# Designing a minibinder for a Microbulbifer YHS domain protein

Target, a YHS domain protein from Microbulbifer: MADDSQPKASPVQSAAISSDKNVYSHFFRDALKGADVVAYYSLKPGEKAVKGSASITYEWGDVTWRFATRENRNLFAADPAKYVPAYGGHCAYAMSKGFEAPPRPDSWVIIDGKLYLNNNAKSFEIWERDTAGNISKADEAWMEINSEE

Starting binder, 92 residues: GPSPADRARLERIAELREEVIRLARRLHRVVARKGRKSPEGKRTYARSMEALQERFDLGADEQVFRLHALIRKMRLSKDPRERERLLRRIRQ

Computed backbone of the complex, before any changes:
Amino acid sequence: MADDSQPKASPVQSAAISSDKNVYSHFFRDALKGADVVAYYSLKPGEKAVKGSASITYEWGDVTWRFATRENRNLFAADPAKYVPAYGGHCAYAMSKGFEAPPRPDSWVIIDGKLYLNNNAKSFEIWERDTAGNISKADEAWMEINSEE
Amino acid sequence: GPSPADRARLERIAELREEVIRLARRLHRVVARKGRKSPEGKRTYARSMEALQERFDLGADEQVFRLHALIRKMRLSKDPRERERLLRRIRQ
């Protein structure tokens, strides 16, 4: 039965890096391994990801997004592009090499209002050495991947 | 010598390399016979990427980036001779 109670997502005309295509998912298509994507924007640097509840979800980008609170789900539904991580949540370092690698939810940073994830501390350390250059390479790679289908 | 955990990790990395090579050979055939966008083409590529993702998680990042680049180029190439050359490089 369709979930008619799900809030309707707002139209989003953001850059291709915020596309609803190729969102990373894990078992049963859970975005970010079940981490609450909205919660990151309330965390201090270095804090652990907040786990979402299986009972508080929203379907977007052909994956299930889990949230710790209904408020967070509703914020996401109103403006998904504001919260969706760069590269669909794939590792930012690997994306600078054109490779869609899984993230680890605790390996994150927010730069200019955009959430970036990495696979581990090693990837994050290497990536940080040239954040602007690596973002530029990853943005180009991500756009190319999305144009390939 | 290396810990039992390190030995298991390295063994898994090697197993995954062999799996990636088997999947690349299959992908080469499927692209030629059915096309990269066919259901089998998509499944085979997805399985290749999953194996590479596990190798990346285990710390084989440079090897993963090389194999990924070759497999991606092979999958996208419309030239059968180029695909064959790329498959040989993948197997090296």

The target site centres on the loop from G98 to P102, with Y93, A94 and K97 in a neighbouring helix. From binder helix 2, L52, Q53 and F56 gather around target F99, while D57 bonds to target R104 and N119. From helix 3, V64, F65 and H68 also meet F99, and F65 extends across Y93, A94 and K97. At the edges, binder R36 and R72 pair with target glutamates (E144, E148, E149), and binder D61 with target K122.

Every structure and outcome here is a model's prediction, with no binding measurement behind it. Mutations are always in the binder, and the starting design is the first lead.

## R25E/D57L

What happens when R25E in helix 1 accompanies D57L in helix 2?

Result: The mutant underperforms the current lead in silico by a wide margin. The model cannot place it reliably, so its contacts are unknown. Binder R25 has no lasting contact to lose, and leucine cannot make D57's polar bonds to target R104 and N119, but neither mutation can be blamed individually.

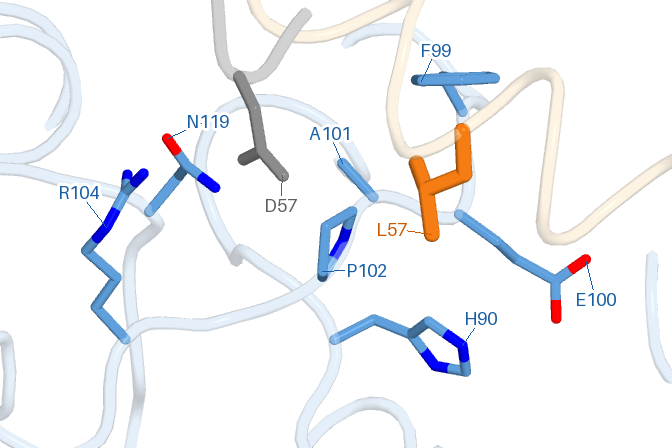
D57L, overlaid on the earlier pose near target P102, R104 and N119, with the old side chain gray, the new one orange and target residues blue. Each close-up shows one of several predicted models, with close polar atoms joined by dashes; some don't hold up in repeat predictions, and the text doesn't count them.

## D57N/F65Y

How do two conservative mutations, D57N and F65Y, fare?

Result: In silico, the pair underperforms badly. Uncharged N57 loses the salt bridge to target R104 and only grazes P102 and N119. Y65 keeps phenylalanine's partners, though its hydroxyl may be costly to bury. New contacts from binder H68 and R75 do not rescue the mutant.

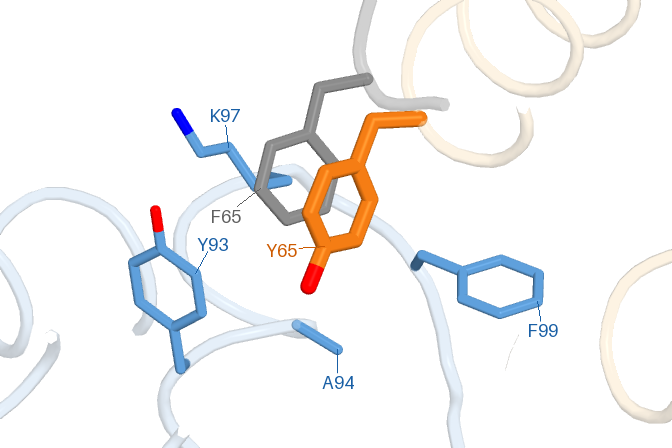
F65Y beside target Y93, A94, K97 and F99.

## K37F/L52F/F65W

What do the aromatic mutations K37F, L52F and F65W bring?

Result: This mutant greatly underperforms in silico, and no dependable binding mode emerges. Binder K37, in a loop, only skims target E149, but L52 and F65 both lie against F99. Larger rings may crowd that shared surface.

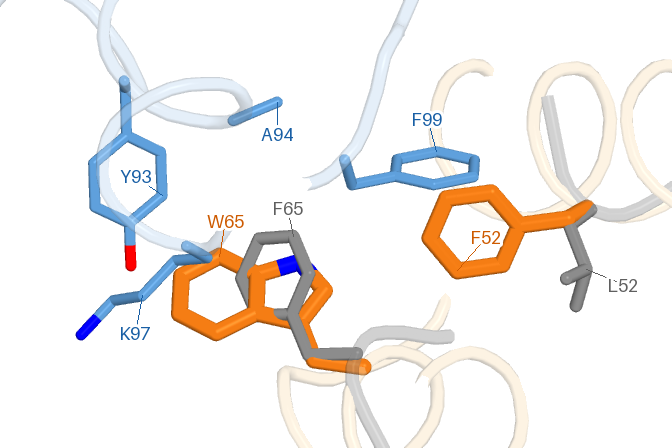
F65W and L52F, overlaid on the earlier pose with target Y93, A94, K97 and F99.

## R25E/M49R/Q53V

What follows from combining R25E with M49R and Q53V in helix 2?

Result: The mutant outperforms the starting design in silico and becomes the current lead, carrying all three mutations forward. Binder M49 only brushes target F99, whereas R49 forms a salt bridge with E100. V53 gives up glutamine's hydrogen bond to the E100 backbone but keeps nonpolar contact with F99 and P102. Elsewhere, binder H68 gains a hydrogen bond to the target G98 backbone, D57 loses its bridge to R104, and F56 leaves C91. E25 makes no contact, so the helix 2 mutations are the likelier contributors.

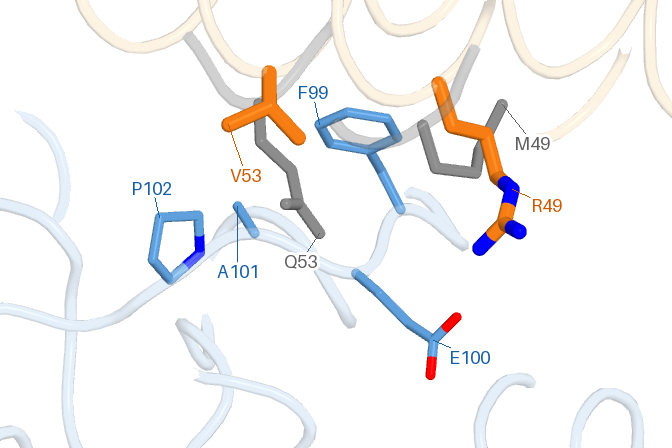
Q53V and M49R along target F99, E100, A101 and P102.

## R36Q/H68G/R72Q

How does the design respond to R36Q in a loop and H68G/R72Q in helix 3?

Result: It underperforms heavily in silico. The glutamines forfeit salt bridges to target E149 and E148, though Q72 finds I145. G68 loses the G98 hydrogen bond and most contact with F99, and glycine may also weaken the helix. The binder shifts, separating its V53 from target F99 and its D57 from N119.

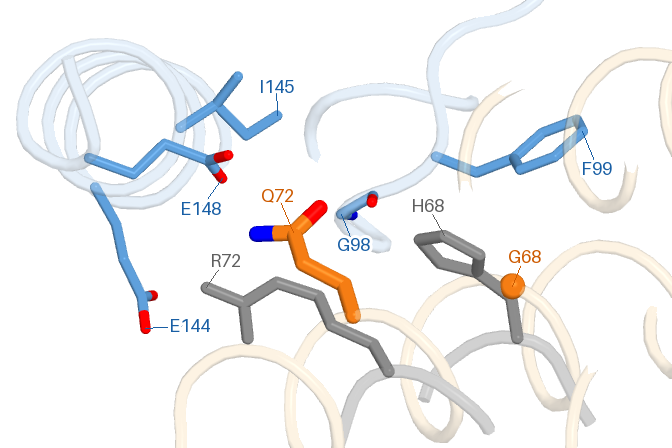
R72Q and H68G with target G98, F99, E144, I145 and E148.

## D57L/K73Q/R89E

What does D57L do alongside K73Q in helix 3 and R89E in helix 4?

Result: The combination outperforms the current lead in silico and replaces it, with all three mutations kept. Binder L57 trades a hydrogen bond to target N119 for contact with P102, whose nonpolar ring suits leucine. Positions 73 and 89 stay off the interface.

D57L and R25E fared poorly in the starting design, yet both are now in the lead. Context may explain this: with R49 and V53 present, D57 has already lost its bridge to target R104, so there is less to give up.

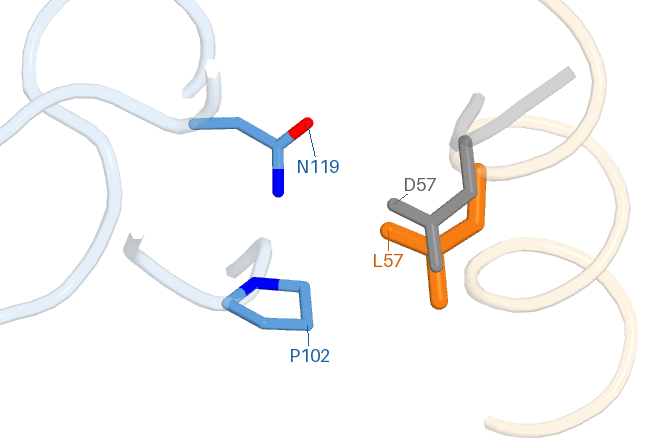
D57L next to target P102 and N119.

## F65S/L76V

What is the effect of F65S and L76V, both in helix 3?

Result: The mutant underperforms severely in silico, leaving its placement uncertain. Binder L76 has only marginal contact with target E148, while F65 spans Y93, A94, K97 and F99. Small, polar serine cannot cover that surface, making F65S the more probable cause.

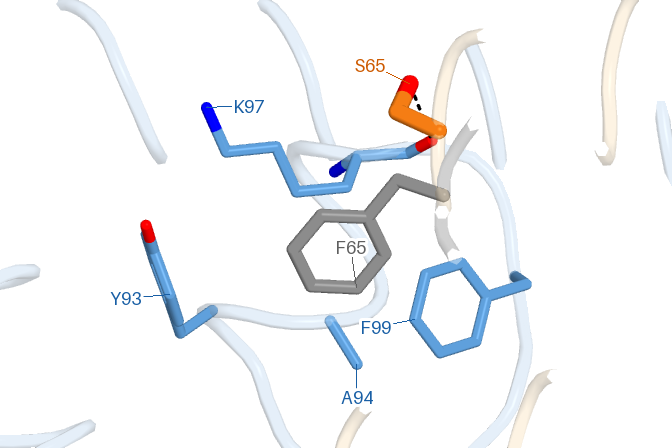
F65S with target Y93, A94, K97 and F99.

## S48T/E50A

How do S48T and E50A in helix 2 compare with the current lead?

Result: They perform about equally in silico and are not kept. Neither position engages the target before or after. Binder R36 and L76 pick up contacts with target E148, and H68 loses its hydrogen bond to G98, with no net effect.

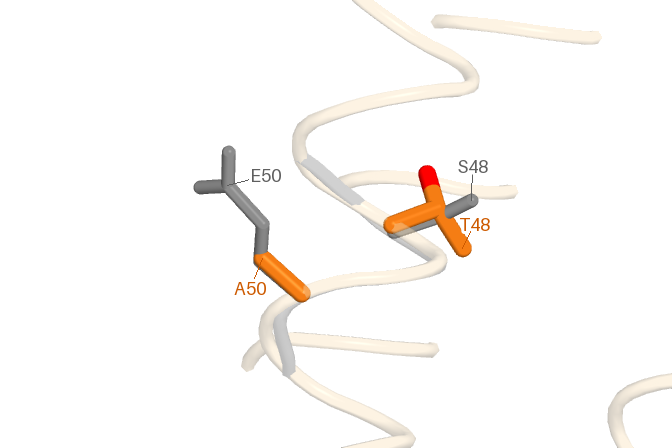
S48T and E50A, with no target residue close enough to draw.

## K37N/A60D/L76K

What comes of the loop mutations K37N and A60D together with L76K?

Result: In silico, the mutant draws level with the current lead, which stays. N37 drops the salt bridge that binder K37 makes to target E149 in the lead, while K76 adds one to E148. D60 makes no contact. The two bridges may offset each other, or both may matter little.

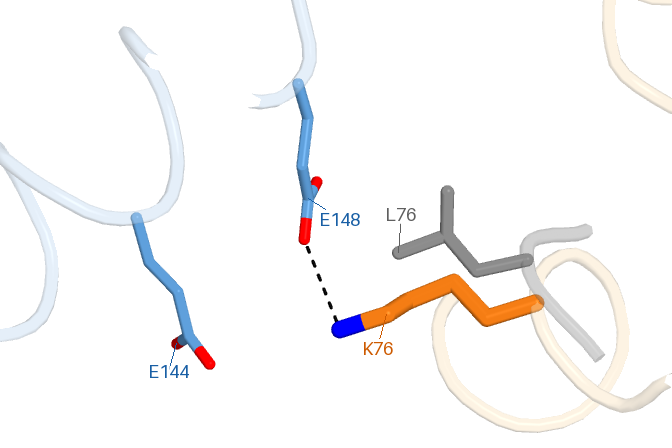
L76K near target E144 and E148.

## E50R/V53H

Where do E50R and V53H leave the design?

Result: It underperforms by a long way in silico. Binder position 50 remains out of contact. H53 keeps target F99 and restores a hydrogen bond to the E100 backbone, but loses P102, and binder F56 comes away from A94. The nonpolar fit seems to be worth more here than the hydrogen bond.

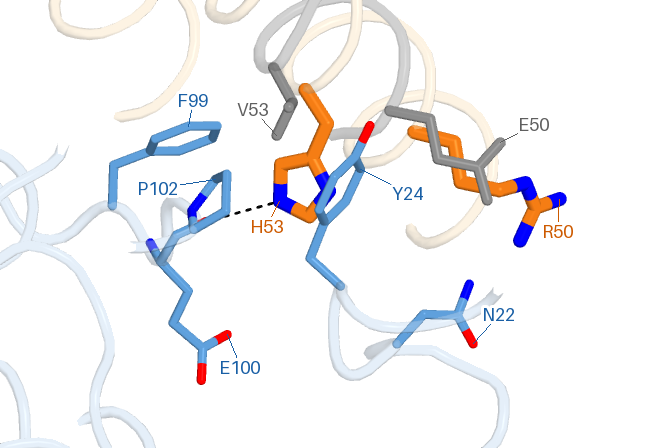
V53H and E50R with target N22, Y24, F99, E100 and P102.

## D6E/A8E/S48T

What happens when D6E and A8E in helix 1 join S48T?

Result: The mutant matches the current lead in silico, and nothing is carried forward. None of these positions engages the target. As in the other S48T mutant, binder R36 and L76 gain contact with target E148 while H68's bond to G98 disappears, suggesting that this bond is dispensable.

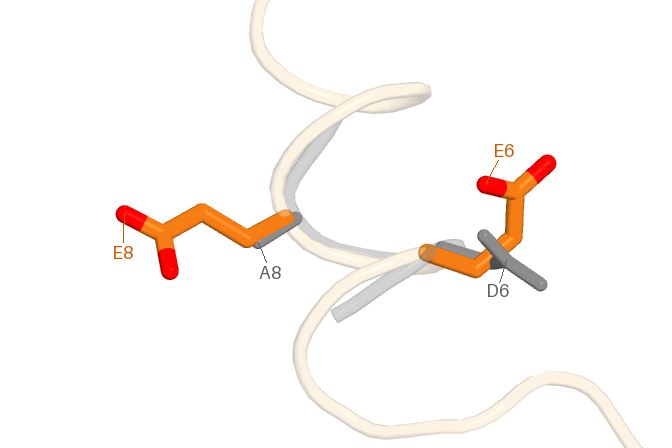
D6E and A8E, with the old binder overlaid on the new pose and no target residue close enough to draw.

## K37Q/H68S/R75E

How does K37Q fare with H68S and R75E in helix 3?

Result: This trio underperforms in silico. S68 still meets target F99, with a smaller side chain and no bond to G98. Q37 loses the bridge to E149, E75 loses arginine's slight contact with E148, and binder R72 parts from E144. Removing positive charge and adding negative charge near these target glutamates plausibly contributes.

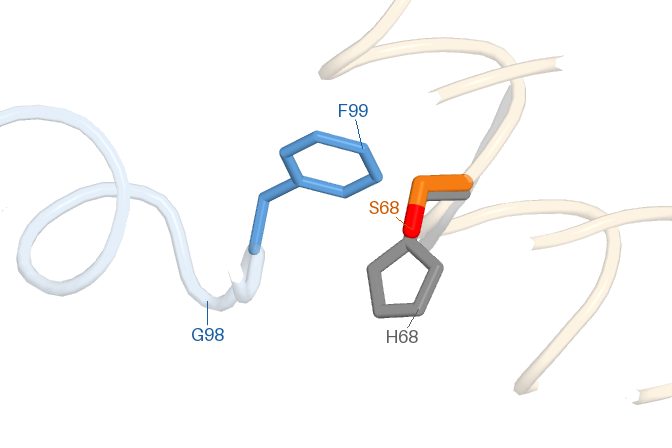
H68S beside target G98 and F99.

## E11R/R36W/R49M

What if R49M restores the original methionine, together with E11R and R36W?

Result: The current lead outperforms this mutant in silico. M49 exchanges the salt bridge to target E100 for a glancing contact with F99, and binder H68 loses its G98 bond. R11 stays clear of the target, and W36, replacing an arginine unpaired in this lead, just reaches E148. This supports a role for R49 without isolating it.

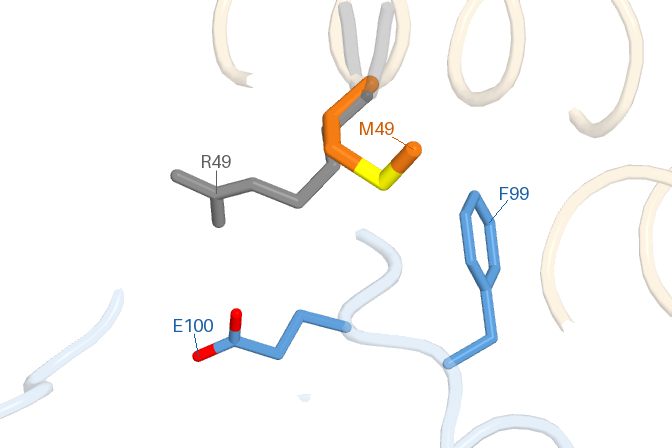
R49M with target F99 and E100.

## T44I/L57N/Q63E

What do T44I and L57N in helix 2 do with Q63E in helix 3?

Result: Together they underperform sharply in silico. Binder positions 44 and 63 make no lasting contact in either form. N57 only skirts target P102 and N119, so losing leucine's nonpolar contact with the proline is the likeliest explanation.

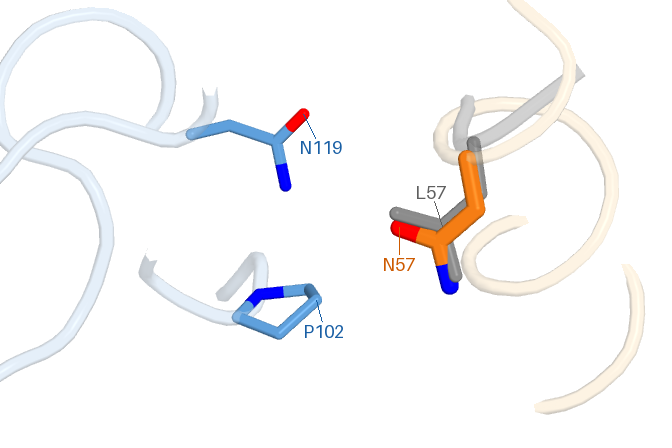
L57N near target P102 and N119.

## V53Y/E62D/R72S

How does V53Y combine with E62D and R72S in helix 3?

Result: The mutant vastly underperforms in silico, and the model finds no convincing position for it. Tyrosine may be too bulky for valine's place against target F99 and P102. Serine cannot replace binder R72's bridges to E144 and E148, while E62 has only a faint contact with Y93 to lose. The causes cannot be separated.

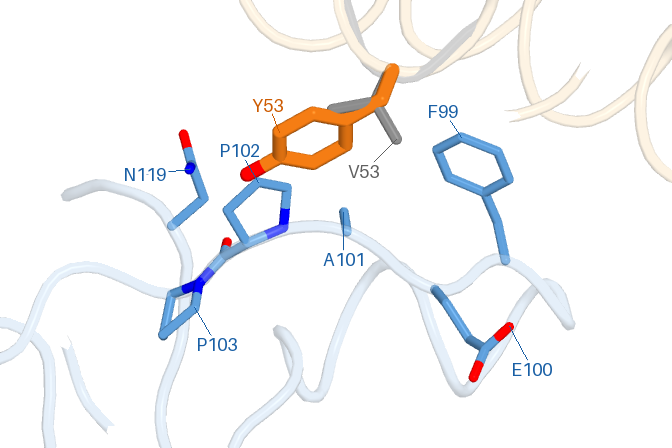
V53Y, overlaid on the earlier pose with target F99 through P103 and N119.

## K37L/L57A/E62Q

What is the outcome of K37L, L57A and E62Q?

Result: In silico, the mutant underperforms by a large margin. A57 is too short to reach target P102, L37 loses the E149 bridge, and Q62 grazes Y93 as glutamate does. Since an earlier mutant gave up that bridge without harm, albeit while gaining another, L57A is the stronger suspect.

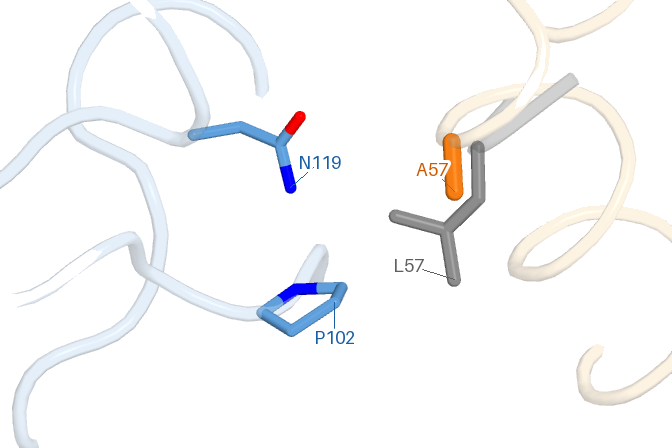
L57A with target P102 and N119.

## D6E/R55M

What happens when D6E is paired with R55M in helix 2?

Result: The pair outperforms the current lead in silico, and both mutations are kept. Neither binder position engages the target before or after, so contacts do not explain the gain. D6E appeared earlier in a neutral mutant, which points tentatively to R55M.

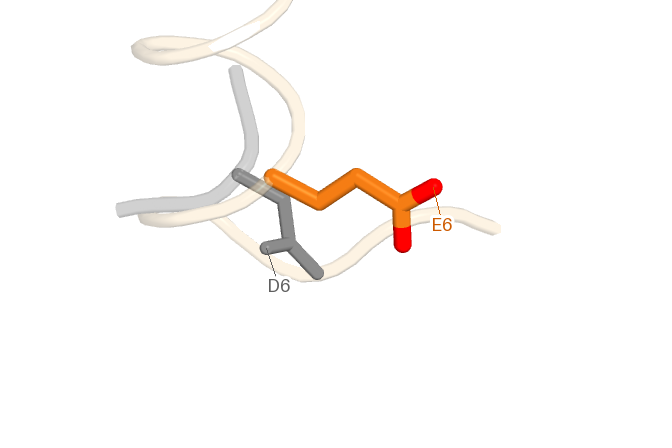
D6E, with no target residue close enough to draw.

## The final design

The best design carries D6E/R25E/M49R/Q53V/R55M/D57L/K73Q/R89E. It far outperforms the starting binder in silico, and its interface is predicted with confidence.

Final sequence: GPSPAERARLERIAELREEVIRLAERLHRVVARKGRKSPEGKRTYARSREALVEMFLLGADEQVFRLHALIRQMRLSKDPRERERLLREIRQ

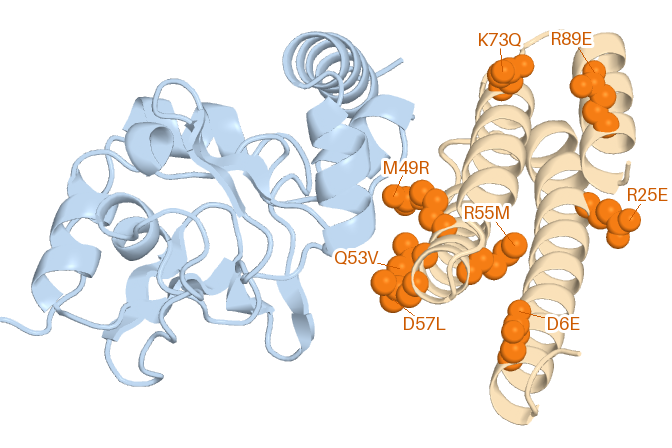
The whole final complex, with the target pale blue, the binder pale orange and side chains that differ from the start as orange spheres.

## What this target wants from a binder

The predictions favor a largely nonpolar surface around target F99, built from binder L52, V53, F56, V64, F65 and H68. F56 also reaches target A94, A101 and N119, and F65 covers Y93, A94 and K97. F56 and V64 were never varied, so their importance rests on contacts alone.

At target P102, the model favors compact valine at binder position 53 and, once R49 and V53 are present, leucine at 57. It also favors positive charge facing the target's glutamates, with binder R49 opposite E100 and R72 opposite E144. The bridges from positions 37 and 76 appear more negotiable.

Most mutations were tested in groups, so the cautions are inferences. The predictions argue against rings at binder position 53, asparagine or alanine at 57, serine, tyrosine or tryptophan at 65, glycine or serine at 68, and removing the charge at 49 or 72.